# Nanobody variants against a Rhodobacterales 8-oxo-dGTP diphosphatase

The target is 8-oxo-dGTP diphosphatase from Rhodobacterales, an enzyme that hydrolyses an oxidised nucleotide. The site combines a largely nonpolar loop, a helix and a pocket lined with charged side chains.

Target sequence: MGFDGAKLALYLGDQLAVILRDDRPGLLFPGHWDLPGGGREGDETPLACALRECQEELGIAVPEEAVIWRAPFDEAGRTKWFFVARLPETATEQIVFGDEGQRWTLMAEDEFLNHPDAVPAFQDRLKVYLEGGSGEAEP

Starting nanobody (VHH): QLQLVESGGGLVQAGGSLRLSCTASGSTVVMGWFRQGPGKEREFVASIITNNGNTYYVDSVKGRFTISRDNAKNTLYLQMNSLKSEDTAVYYCAAGQYSEYDEWEHWGKGTRVTVSS

Predicted starting complex, target first:
């Protein structure tokens, strides 16, 4: 099963856990608000990739049962997965920010969707989910 | 797939100017310029984000180079002023769209810039 990477829109209560990317010239989207996730390692599944990256970046082990939606996106001949998960607001206490990026925060859904410095692809993919998208979670 | 075609390279004396162009065959979100000098690794020069117009530069070119884009023509520009011999390199246009991988996904074949004393 071919894919390049996976991202996770993680809701803690009603807010998204987001990461401010490093501001280093030469990165794609320096200093932008990003979602946890990253590139495929080894033969992992897309879900395993998203959850591994989330644990590395935010220190939280999101159970597979918390994932409520998923969809593949084919861009430039490469497949990338997008997952949505929900945990209670109290799961915020589990966050331990890693060393990738400048910092993390909880961001209101509307704020992320309209933020001029959020990564545009992830605003778009989150909108697909919110518009009742028919991803593989529920027909 | 997305094709990037550079033009505008050439021979110029130190202190002079050149304008590089790169035409993309389709939609892009981030475009940039990289360069590779003789015996050196490819290095970042400048980038621009289509949706908000934000630009980024390596320190060695700040104040001398200006990146810009004509969205109607899908064309990226690099205005290079006050050129120095160390700016001699093959300049590559690059494009990317997503951050799952910190890789620039598309590259042109490059255009040569030679700055003579």
């Amino acid at each position: 099963m071919g894919f390049d990477g996976a991202k996770l829109a993680l809701y803690l209560g009603d807010q998204l856990a987001v990461i401010l990317r490093d501001d280093r010239p030469g990165l794609l989207f320096p200093g932008h608000w990003d979602l946890p996730g990253g590139g495929r390692e080894g033969d992992e599944t897309p879900l395993a990739c998203a959850l591994r990256e989330c644990q590395e970046e935010l220190g939280i082990a999101v159970p597979e049962e918390a994932v409520i939606w998923r969809a593949p996106f084919d861009e430039a001949g490469r497949t990338k997965w997008f997952f949505v998960a929900r945990l209670p607001e109290t799961a915020t206490e589990q966050i331990v920010f890693g060393d990738e990026g400048q910092r993390w925060t909880l961001m209101a859904e509307d704020e992320f969707l309209n933020h001029p410095d959020a990564v545009p692809a992830f605003q778009d993919r989150l909108k697909v989910y919110l518009e009742g998208g028919s991803g593989e979670a529920e027909p | 797939q997305l094709q990037l075609v550079e033009s505008g390279g050439g021979l110029v004396q130190a202190g002079g100017s050149l304008r590089l162009s790169c035409t993309a065959s389709g939609s892009t979100v981030v475009m940039g310029w990289f360069r590779q000098g003789p015996g050196k690794e490819r290095e970042f020069v400048a980038s621009i984000i289509t949706n908000n117009g934000n630009t980024y530069y390596v320190d060695s070119v700040k104040g001398r180079f200006t990146i810009s884009r004509d969205n109607a023509k899908n064309t990226l520009y690099l205005q290079m002023n006050s050129l120095k011999s160390e700016d001699t390199a093959v300049y590559y246009c690059a494009a990317g769209q997503y951050s799952e991988y910190d890789e620039w996904e598309h590259w042109g074949k490059g255009t040569r810039v030679t700055v003579s004393s």

All structures and outcomes here are computational predictions, and real binding may differ. Numbering is sequential along each chain, with no antibody scheme. Each step makes replacements in the binder and is compared with the reference, the best design so far.

## CDR contacts in and around the pocket

Step 1 makes N51->R and D102->M, and the predicted effect is positive. N51 only grazes the target, whereas R51 rests on target P120 and forms a salt bridge with target D124. M102 trades a salt bridge to target R21 for packing against it, and adds a backbone hydrogen bond with target L28. The pose also shifts, and neither replacement can be credited alone. Both enter the reference.

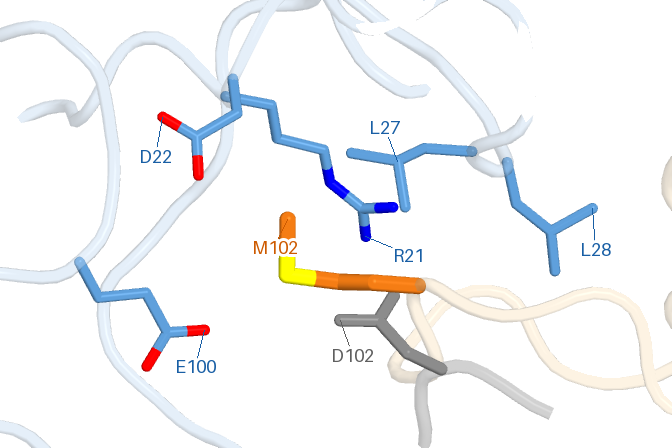
D102->M near target R21, L27 and L28, with the old side chain gray, the new one orange and target residues blue. Each close-up shows one of several predicted models, with close polar atoms joined by dashes; the text goes by what most predictions agree on, which may be fewer bonds.

With V30->I and S99->N in step 2, predicted binding is much weaker. I30 keeps target L28 but loses target F29. S99 hydrogen-bonds to target E75 and R21 and lies against target F122, while N99 makes only glancing contacts in a shifted pose. The lost hydrogen bonds are a plausible cause, though I30 may contribute.

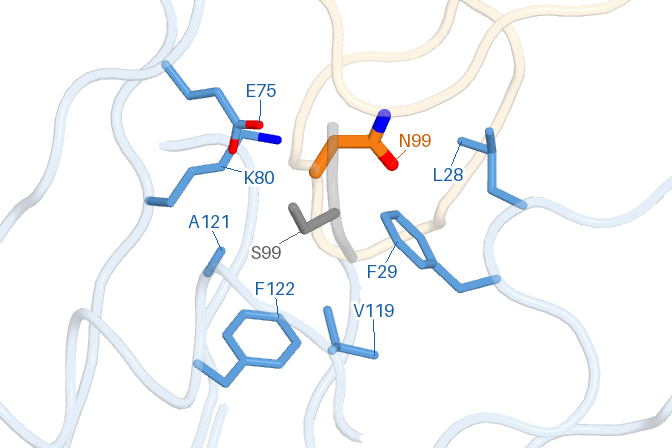
S99->N near target E75, K80 and F122.

Step 3, S99->R with E100->L, is expected to reduce affinity greatly. No reliable pose emerges, so the new contacts are unknown. Arginine may be too long for the serine's niche, and leucine cannot form the salt bridges that E100 makes with target K80 and R125.

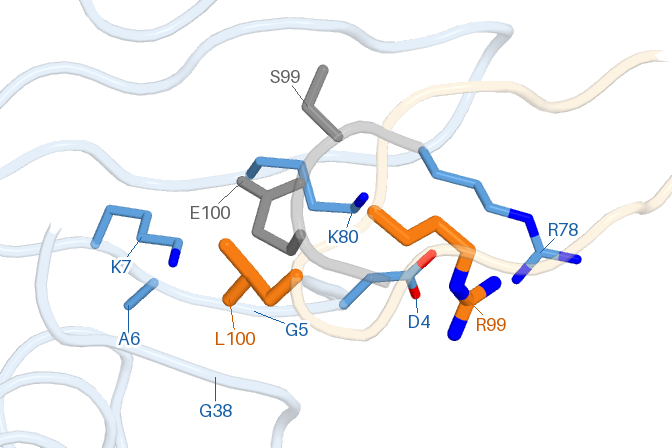
S99->R and E100->L with target K7, R78 and K80.

## The rim around target L28, H32 and P120

Step 4 combines S27->L and Y56->Q, with a strongly negative predicted effect. S27 brushes target A76, and the leucine finds no stable partner. Y56 lies against target H32 and hydrogen-bonds to it, while Q56 touches target P30 instead. Binder Y98 and Y101 also lose contacts with target A76 and D4, so the cost may be spread across the interface.

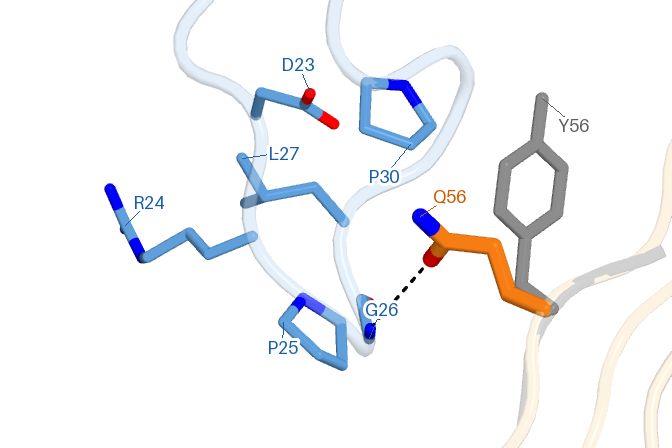
Y56->Q near target P25, G26 and P30, with the old binder laid onto the new pose.

Step 5 makes W104->V alone, and predicted binding is far weaker. The tryptophan covers target G26, L27 and L28 and hydrogen-bonds to the backbone of that glycine. Valine hardly reaches this loop, which suggests that the position needs a larger side chain. Binder Y101 also loses its hydrogen bond to target D4.

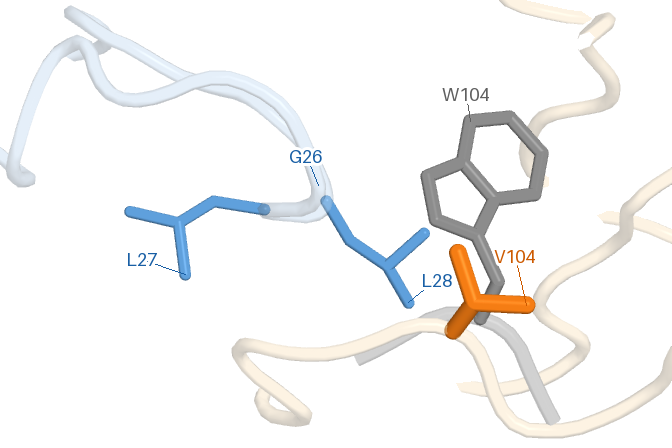
W104->V beside target G26, L27 and L28.

In step 6, R51->T and N52->D are expected to reduce affinity sharply. T51 loses the salt bridge to target D124 and most of the contact with target P120. N52 touches the target only lightly, but D52 puts a negative charge near target D117. Lost attraction and added repulsion probably both count on this acidic stretch.

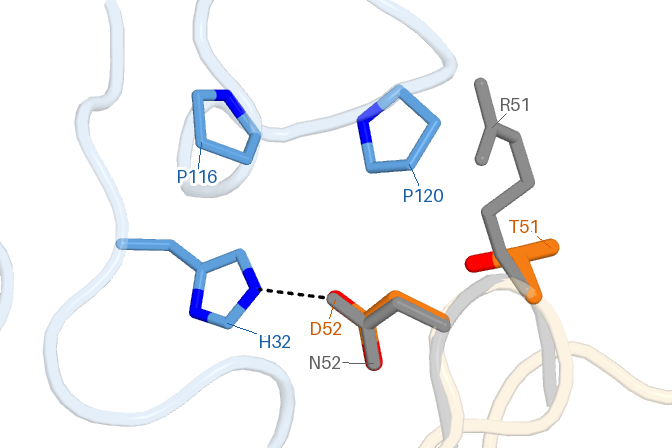
R51->T and N52->D near target H32, P116 and P120, with the old binder laid onto the new pose.

For W104->F, step 7, predicted binding is stronger. Phenylalanine stays against target G26 and L28, giving up the hydrogen bond and the contact with target L27. Binder F44 gains contact with target G26, while binder Y56 leaves target H32. Taken with the valine result, this suggests that a broad aromatic face matters more than the hydrogen bond, although the contacts do not clearly explain the gain over tryptophan. F104 is carried forward.

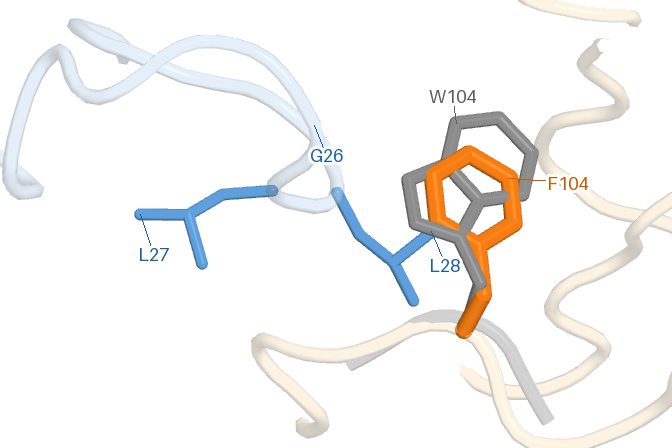
W104->F beside target G26, L27 and L28.

## CDR3 beside target E75 and F122

Step 8 is the single replacement S99->M, and its predicted effect is strongly negative. Methionine keeps the backbone hydrogen bond to target R21 and the contact with target F122, and also reaches target F29, V119 and A121. However, the hydrogen bonds to target E75 disappear, and binder Q97 and Y98 leave target A76. The added nonpolar contact apparently cannot repay these losses.

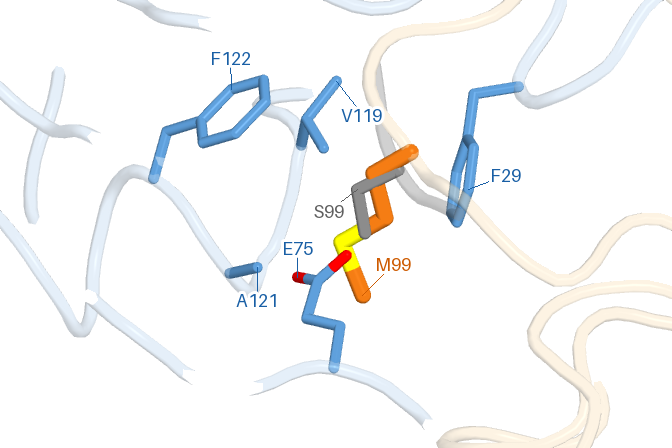
S99->M among target F29, E75, V119, A121 and F122.

Step 9 pairs S99->R with E103->M and gives much weaker predicted binding. The variant cannot be placed with confidence. It removes both the serine that engages target E75 and the glutamate that forms a salt bridge with target R24, and either could matter.

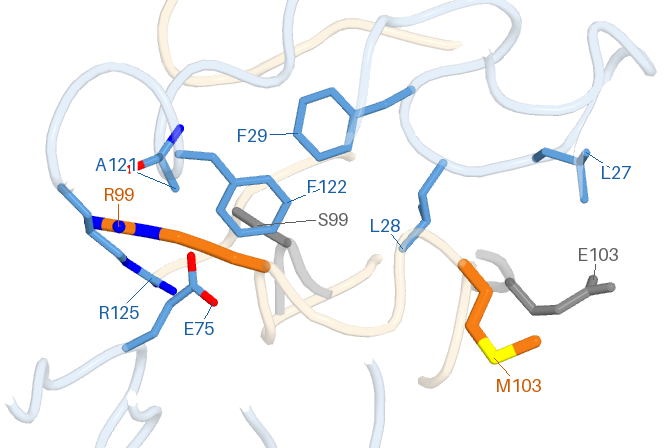
S99->R and E103->M near target L28, E75 and F122, with the variant laid onto the earlier design's pose.

G96->S and S99->R, in step 10, are expected to reduce affinity substantially. G96 only skims target L28 in the reference, and there is no dependable pose to show what the new residues do. R99 is shared with steps 3 and 9, which makes it the likely problem, though none of these tests it alone.

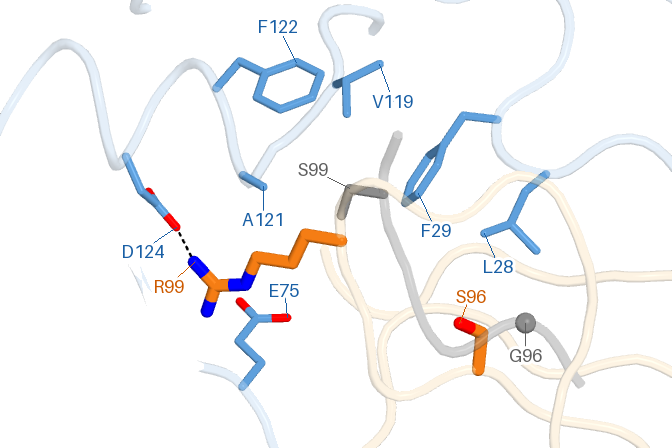
G96->S and S99->R with target L28, F29, E75 and F122.

Step 11 introduces S99->G and F104->D, and the predicted effect is again strongly negative. The binding mode is uncertain. Glycine lacks the serine hydroxyl and may loosen CDR3, while aspartate puts a charge where a ring covers target G26 and L28 in the reference.

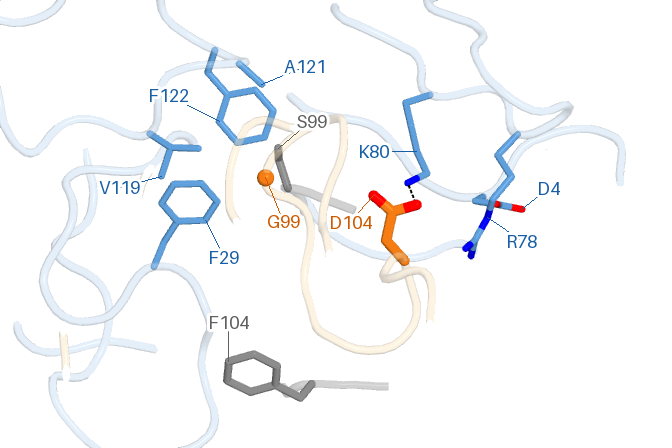
S99->G and F104->D with target F29, K80 and F122.

## The charged patch at target K80 and the wider interface

In step 12, E100->D and M102->A are expected to enhance affinity. The shorter D100 keeps the salt bridge to target K80 but loses the one to target R125, along with packing against target K7 and F122. It also lies near the like charges of target D4 and E75, where E100 is close only to the latter. A102 gives up contact with target R21 but keeps the backbone bond to target L28, and binder Y101 gains a hydrogen bond to target R78. Smaller side chains may let the loop settle better, but the contacts alone do not explain the gain. Both replacements join the reference.

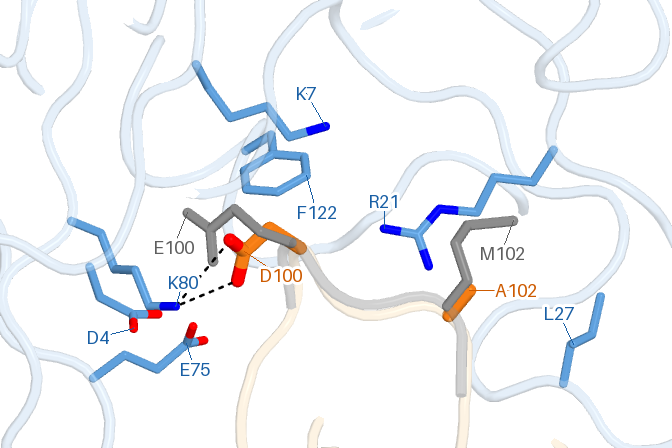
E100->D and M102->A near target D4, R21, E75 and K80.

Step 13 makes I49->V and G96->H, and predicted binding is far weaker. V49 retains target F29 but loses target H32, while H96 leans on target L28, which the glycine scarcely meets. Binder N52 and N54 gain hydrogen bonds, yet binder S99 and Y101 lose theirs to target R21 and D4, respectively. The added bulk may disturb CDR3, although the two replacements are not separated.

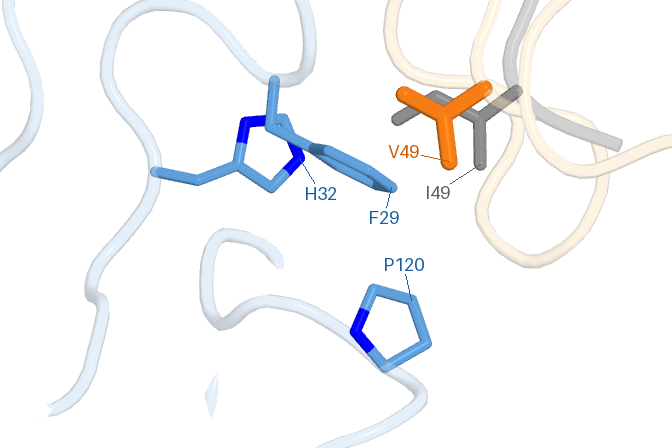
I49->V near target F29, H32 and P120.

For R51->N with D100->I, step 14, the predicted effect is strongly negative. N51 still touches target P120, and I100 lies against target K7, K80 and F122, but the salt bridges to target D124 and K80 are gone. Binder Y101 also loses its hydrogen bonds to target D4 and R78. Packing seems a poor substitute for charge pairing here.

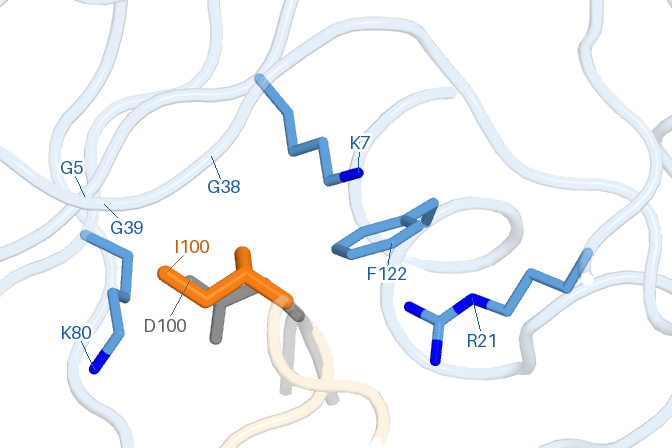
D100->I among target K7, K80 and F122.

Step 15 combines S99->R and E103->I, which is expected to reduce affinity greatly. As in every R99 variant, no trustworthy pose results. Arginine probably disrupts the serine's hydrogen bonds to target E75, and isoleucine cannot keep the salt bridge to target R24.

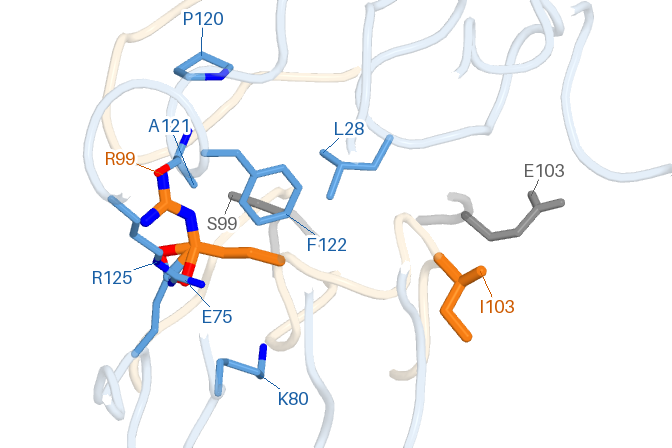
S99->R and E103->I with target L28, E75, K80 and F122.

## The whole interface and what it favors

The best design is the reference from step 12, whose predicted binding is far stronger than that of the start. Its net replacements are N51->R, E100->D, D102->A and W104->F.

Final sequence: QLQLVESGGGLVQAGGSLRLSCTASGSTVVMGWFRQGPGKEREFVASIITRNGNTYYVDSVKGRFTISRDNAKNTLYLQMNSLKSEDTAVYYCAAGQYSDYAEFEHWGKGTRVTVSS

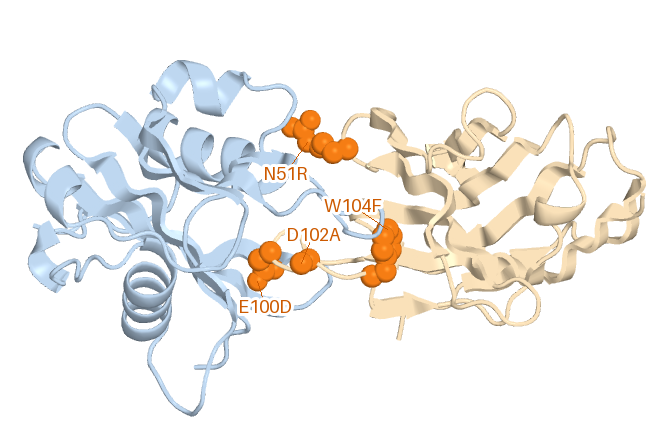
The final complex, with the target pale blue, the binder pale orange and side chains that differ from the start as orange spheres.

In the pocket, the predictions favor a compact, polar CDR3. Serine suits binder position 99, where it hydrogen-bonds to target E75, and an acid suits position 100, opposite target K80. Binder Y98 and Y101, never varied, hydrogen-bond to target R78. Position 102 contacts the target through its backbone, so alanine appears sufficient.

Around the rim, they favor an aromatic residue at binder position 104, preferably phenylalanine, over target G26 and L28. Binder V29, V30 and I49 supply nonpolar contact with target F29. Binder R51 and E103 pair with target D124 and R24, although the evidence for both comes from combined replacements.

The predictions argue against larger side chains at binder position 99 and a small one at 104. Less directly, they also disfavor nonpolar residues at 100 or 103, bulk at 96, and an acid at 52 or 104.